Designing a minibinder against an Rrf2 family regulator

The target was an Rrf2 family transcriptional regulator from Levilactobacillus, possibly just one domain of it. The site combined a stretch of helix and loop near the start of the chain with a helix and tail at its far end.

Target sequence: MKYSYKLSDAIHILVYIYIAPQGLLDSQTIAASIGANPSVVRRLMATLKHTGLIISHAGAAEPRLACDPHDITLLEVARAVEPGQMLYHVDPRTNADCPVGAHIQQTLDAAYTRIQRAAEAEMRQLTVADMIQDVQDRHQQVS

The starting design was a helical minibinder of 74 residues: MEEQVKKLRRAFLKTARESESILLTDMFEHRVKRLLKEAKGKNRENLEALLKMIRKHKAYLERLRRRKERRNNQ

Predicted starting complex, target first:
């Protein structure tokens, strides 16, 4: 089982599109920034377009954010690219004849739901604008 | 590649006229350096010339930033 990088890549795409000048907005250049296969980037950008986070036109190579980055939360990005994704997953295998096995899945589901809610509350407080600002601040410190 | 290099040069010159951003200048440098890994012949020569232009512009921006910083610290 592998980590999904969809959220990380999606945030990277949104930040890149906002910062980058004209001439650096084609899918190959975006893919080079991420270090990903261009086909992966194109599929992810299609998802971002379909869910209303970016605007683009075929053949123009000029994608842009659909709204102010202060209004785009990390939670919205996560839901757009990985709808229904949980941080932790209860193992569906259990011995229901065991007194512990009969109940452990419900116990863990409740605990993981609490963790998920806390994570989503924090993601609701973080915006694409925060990510843009942090990238710009960090580059300023080393240039 | 030839058209790609021409478009990149035009985009850089437009950005250089309209912005004093070291970040954007570094983004162009990064793109040119990646293209140079595979460029040959005339495309390589044109990219090397563009890289020199980008680096000269960056040096100018760094001098400009240092001058502004001296004024602000007075």
């Amino acid at each position: 089982m592998k980590y999904s990088y969809k959220l990380s890549d999606a945030i990277h795409i949104l930040v890149y599109i906002y910062i980058a000048p004209q001439g650096l907005l084609d899918s190959q250049t975006i893919a080079a920034s991420i270090g990903a296969n261009p086909s992966v980037v194109r599929r992810l950008m299609a998802t971002l377009k379909h869910t209303g986070l970016i605007i683009s036109h075929a053949g123009a190579a000029e994608p842009r954010l659909a709204c102010d980055p202060h209004d785009i939360t990390l939670l919205e990005v996560a839901r757009a690219v990985e709808p229904g994704q949980m941080l932790y997953h209860v193992d569906p295998r259990t011995n229901a004849d065991c007194p512990v096995g009969a109940h452990i899945q419900q116990t863990l589901d409740a605990a993981y739901t609490r963790i998920q809610r806390a994570a989503e509350a924090e993601m609701r407080q973080l915006t694409v604008a925060d990510m843009i600002q942090d990238v710009q601040d960090r580059h300023q410190q080393v240039s | 590649m030839e058209e790609q290099v021409k478009k990149l040069r035009r985009a850089f010159l437009k950005t250089a006229r309209e912005s004093e951003s070291i970040l954007l200048t570094d983004m162009f440098e990064h793109r040119v350096k990646r293209l140079l890994k595979e460029a040959k012949g005339k495309n390589r020569e044109n990219l090397e010339a563009l890289l020199k232009m980008i680096r000269k512009h960056k040096a100018y921006l760094e001098r400009l930033r240092r001058r502004k910083e001296r004024r602000n610290n007075q």

Every structure and outcome here was predicted by computer, and none was tested in the laboratory. Each step mutated the running best and was compared with it.

Step 1 was L8→F + F28→R. The binder's L8, in helix 1, had grazed target G23 and L24, while its F28, in helix 2, had rested on target P21 and L24. Predicted affinity fell, and the pair was dropped. The variant had no reliable placement on the target. Putting a charge against nonpolar residues may have been costly, but the two mutations could not be judged separately.

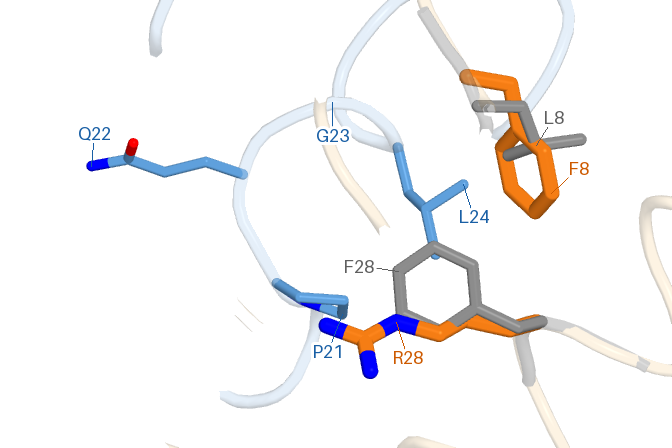
L8→F + F28→R near target P21, Q22, G23 and L24, with old side chains in gray, new ones in orange and target residues in blue. In every panel, a dashed line is a polar contact in that particular model; the discussion ignores those that don't recur across predictions.

Step 2, R65→K, altered a helix 3 arginine that had hydrogen-bonded to target S143, including its backbone. Computed binding stayed about level, and arginine was retained. Lysine bonded to the backbone of target Q140 and S143, so either long hydrogen-bond donor seemed able to serve.

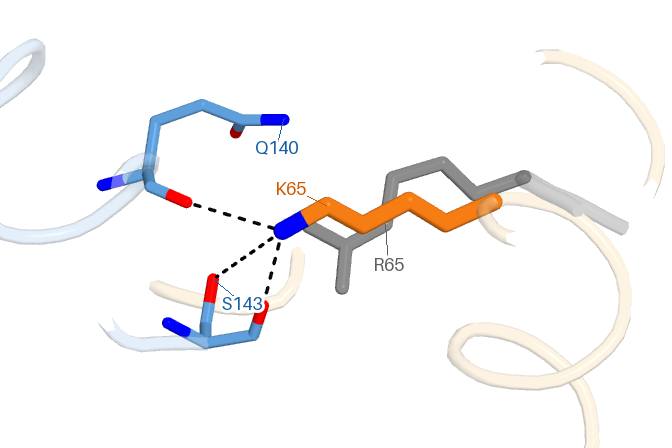
R65→K beside target Q140 and S143.

In step 3, D26→R replaced the binder's helix 2 aspartate, which had leaned on target H139 and hydrogen-bonded to it. The mutation was expected to hurt and was discarded. No trustworthy pose emerged. Aspartate can accept a hydrogen bond from histidine, a role that a longer, positive arginine probably could not fill.

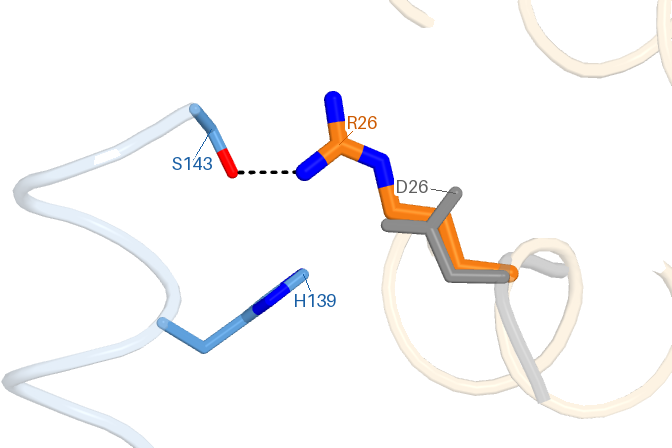
D26→R with target H139 and S143.

Step 4 tried L23→E in helix 2, where the leucine had sat against target I19 and H139. Computed binding went down, so leucine stayed. The variant's position on the target was uncertain, plausibly because a carboxylate is costly to bury beside an isoleucine.

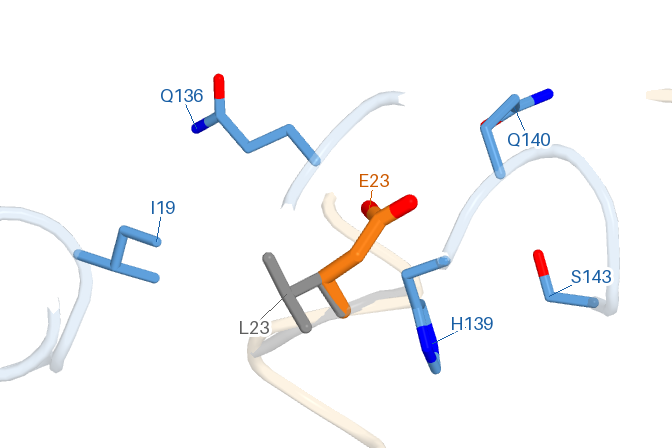
L23→E, laid onto the earlier design's pose, near target I19, Q136 and H139.

Step 5 was R31→K, also in helix 2. The arginine had lain against target L24 and T29 and hydrogen-bonded to T29. Predicted affinity rose, making this the running best. Lysine kept the L24 contact and the hydrogen bond, though it no longer packed against T29. The contacts alone did not explain the gain.

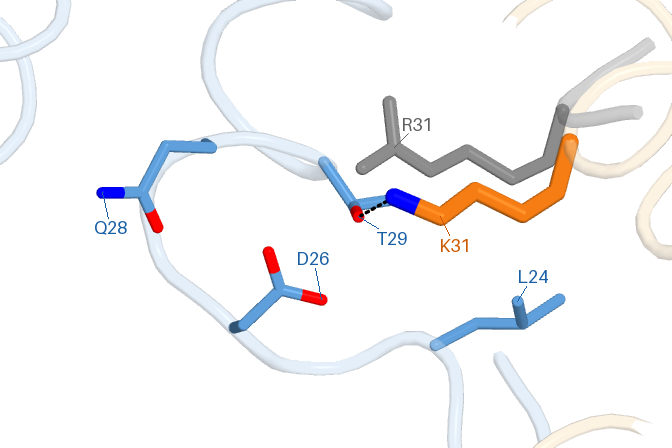
R31→K among target L24, D26, Q28 and T29.

Step 6, F28→H, exchanged the binder ring lying on target P21 and L24 for another. Predicted affinity fell, and phenylalanine remained. Histidine reached the same residues, but its smaller, more polar ring probably made a poorer cover for this nonpolar patch.

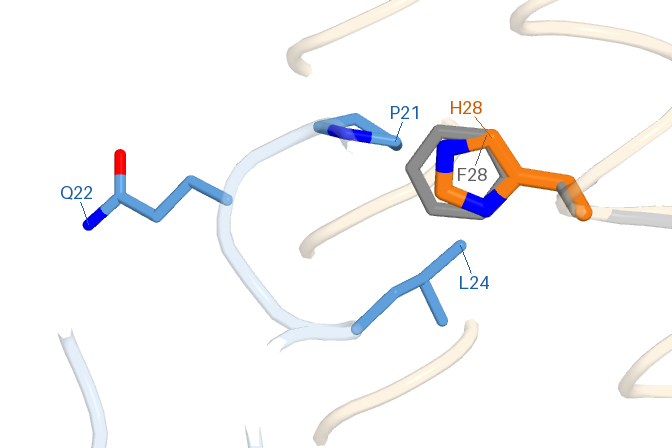
F28→H beside target P21, Q22 and L24.

In step 7, K31→E reversed the charge of the binder lysine that touched target L24 and hydrogen-bonded to T29. Computed binding went down, and the mutation was set aside. Glutamate still met L24 but lost the hydrogen bond. It may also have been repelled by the target's nearby D26.

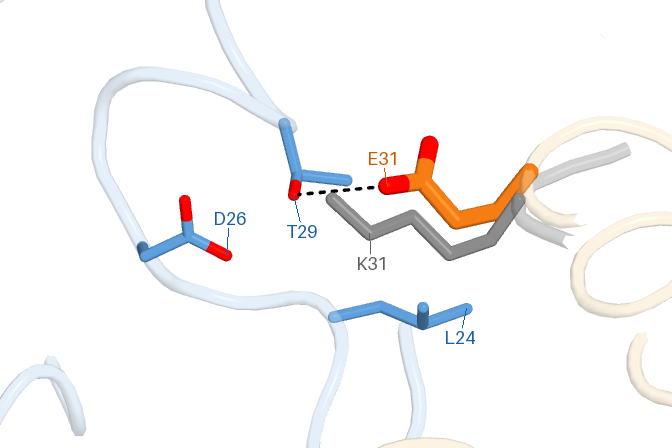
K31→E with target L24, D26 and T29.

Step 8, L23→A, shortened the binder side chain resting on target I19 and H139. Predicted affinity fell sharply, so it was not kept. The variant could not be placed with confidence. Together with the glutamate result, this suggested that position 23 needed both reach and nonpolar character.

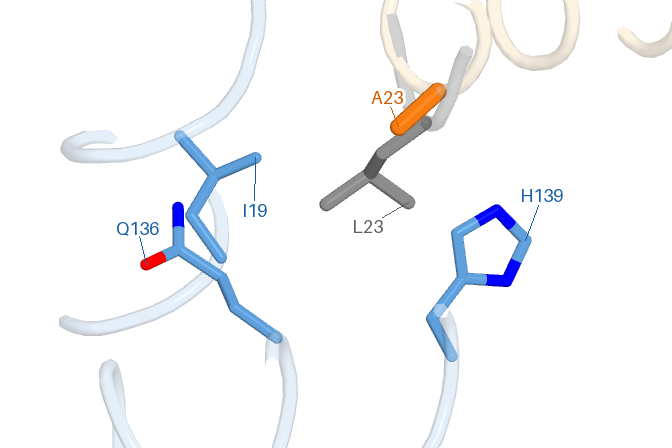
L23→A facing target I19, Q136 and H139.

Step 9 made T15→M in helix 1, where threonine had only brushed target P21. Computed binding was essentially unchanged, and threonine stayed. Methionine made the same glancing contact, so its extra length apparently found little to cover.

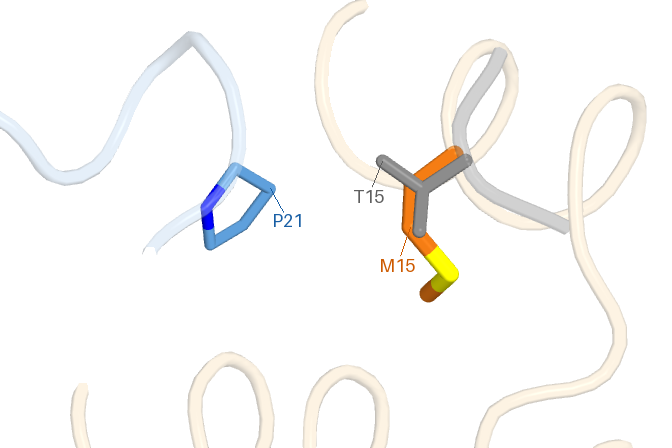
T15→M next to target P21.

Step 10, F28→G, removed the binder side chain covering target P21 and L24. Computed binding dropped steeply, and the running best stood. No dependable pose was found. Glycine offers almost no packing surface and tends to loosen helices, and either effect could have contributed.

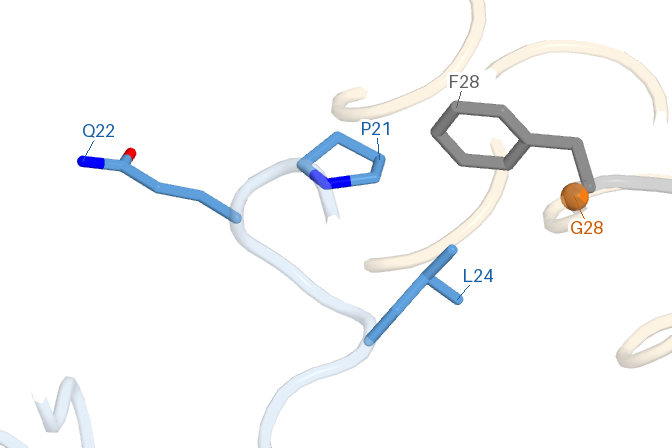
F28→G opposite target P21, Q22 and L24.

Step 11 was L24→H in the binder's helix 2. In the running best, this leucine had packed against target I19. The mutation was expected to help and was carried forward alongside K31. Histidine hydrogen-bonded to the backbone of I19 and lay against target P21. Its ring likely suited the spot because it could satisfy an exposed backbone group while still providing a surface for packing.

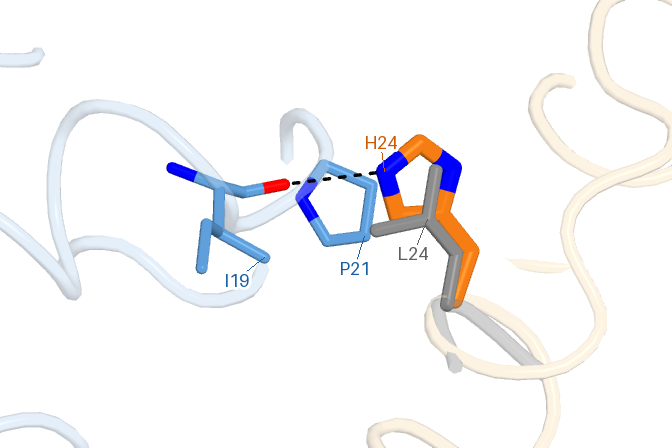
L24→H with target I19 and P21.

In step 12, R63→K changed a helix 3 residue that had no lasting contact with the target. Predicted affinity held roughly steady, and the mutation was not adopted. Lysine also stayed clear of the target, consistent with a neutral swap away from the interface.

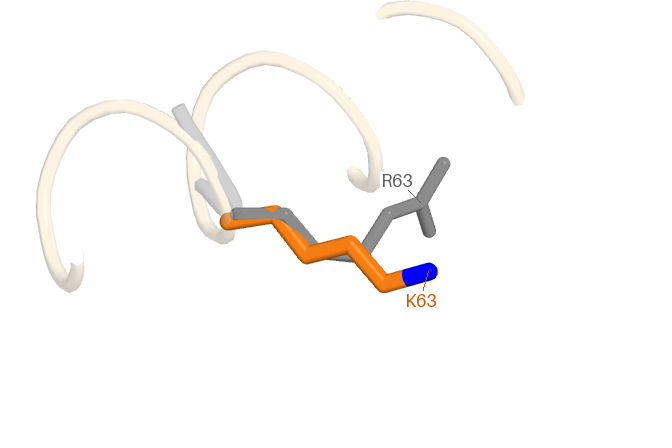
R63→K, with no target residue close enough to be drawn.

Step 13 combined A11→V + F28→H. The binder's A11, in helix 1, had skimmed target Q22 and G23, while its F28 lay on target P21 and L24. Predicted affinity fell a long way, and both were discarded. Valine pressed against G23, and histidine kept L24 but lost P21. Histidine alone had been unfavorable in an earlier design. Valine may have added crowding at the loop, but it was never tried alone.

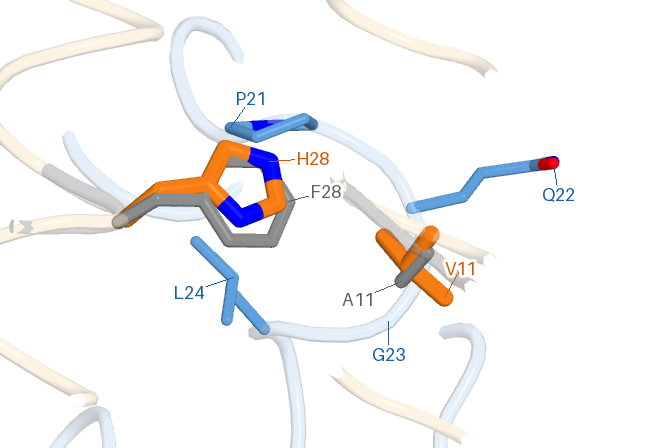
A11→V + F28→H along target P21, Q22, G23 and L24.

Step 14, K31→R, restored the binder's original residue in place of the lysine that touched target L24 and hydrogen-bonded to T29. Computed binding went down, so lysine was retained. Arginine kept those interactions and packed against T29 again. As in step 5, extra contact did not translate into a better prediction, and the reason remained unclear.

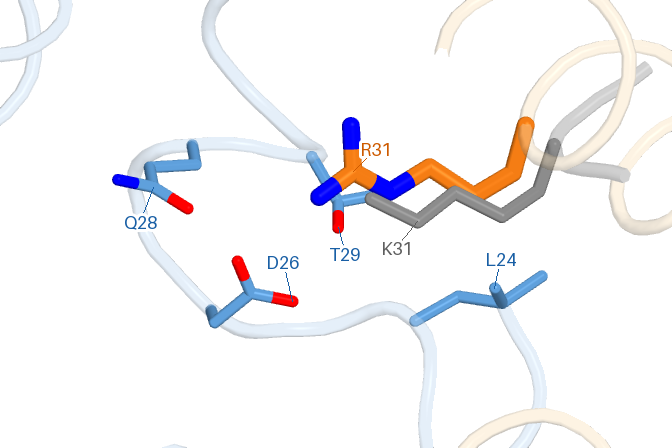
K31→R among target L24, D26, Q28 and T29.

Step 15 tested L8→F by itself, replacing a binder leucine that only just reached target L24. This was expected to hurt, and leucine stayed. Phenylalanine brushed target G23 instead, a shift too small to explain the result. The loss did suggest that F28→R might not have been solely responsible for step 1.

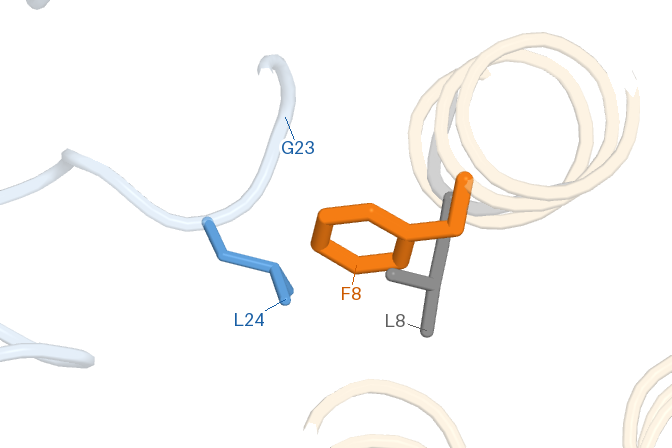
L8→F near target G23 and L24.

Step 16 paired L23→M + H30→F in helix 2. The leucine had rested on target I19 and H139, while the histidine had made no consistent target contact. Predicted affinity rose substantially, and the pair entered the running best. Methionine kept I19 and H139 and also reached target V135 and Q136. Phenylalanine settled onto target A32 and S33, and the binder's K31 gained a salt bridge with target D26. A flexible nonpolar chain and a new aromatic contact plausibly broadened the buried surface, but neither mutation could be credited individually.

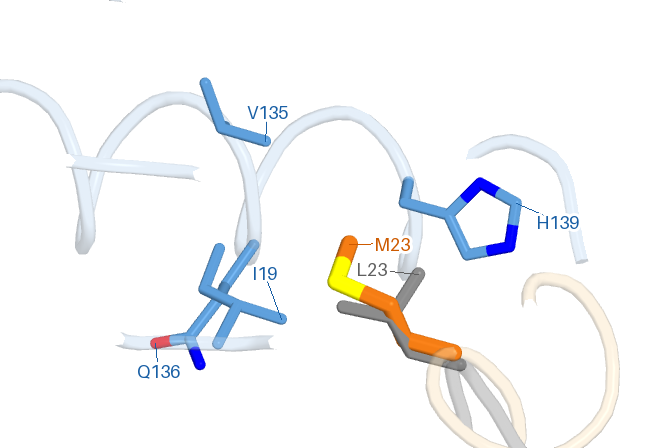
L23→M, one of the paired mutations, with target I19, V135, Q136 and H139.

The best design overall carried L23→M + L24→H + H30→F + R31→K. Its computed binding was far above that of the start, and its interface was predicted with confidence.

Final sequence: MEEQVKKLRRAFLKTARESESIMHTDMFEFKVKRLLKEAKGKNRENLEALLKMIRKHKAYLERLRRRKERRNNQ

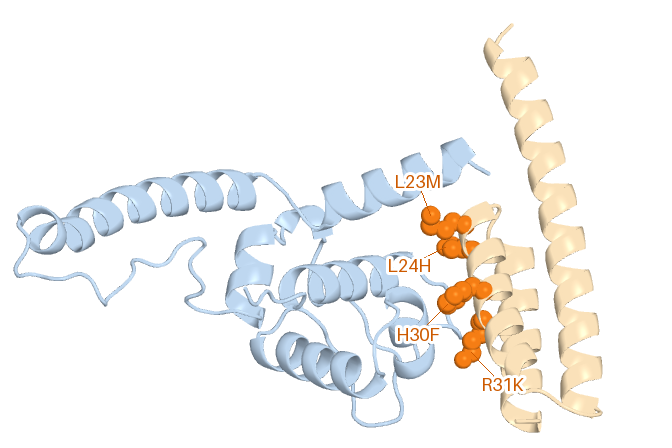
The final complex, with the target in pale blue, the binder in pale orange and side chains that differ from the start as orange spheres.

The predictions favored an interface carried mainly by the binder's helix 2. They called for a sizeable nonpolar side chain at position 23 against target I19 and H139, and phenylalanine at 28 over target P21 and L24. The best design had methionine at 23 together with phenylalanine at 30, the latter on target A32 and S33. The preferred polar residues were histidine at 24 for the backbone of target I19, aspartate at 26 for target H139, and lysine at 31 for target T29 and D26. Either arginine or lysine served at 65, by the target's tail. The binder's M27, on target Y16 and A20, and R34, on target A32, also lined the interface but were never varied.

The predictions argued against alanine or glutamate at 23, smaller or more polar residues at 28, arginine at 26, and glutamate or arginine at 31. Extra bulk in helix 1 brought no predicted benefit, and phenylalanine at 8 was best avoided.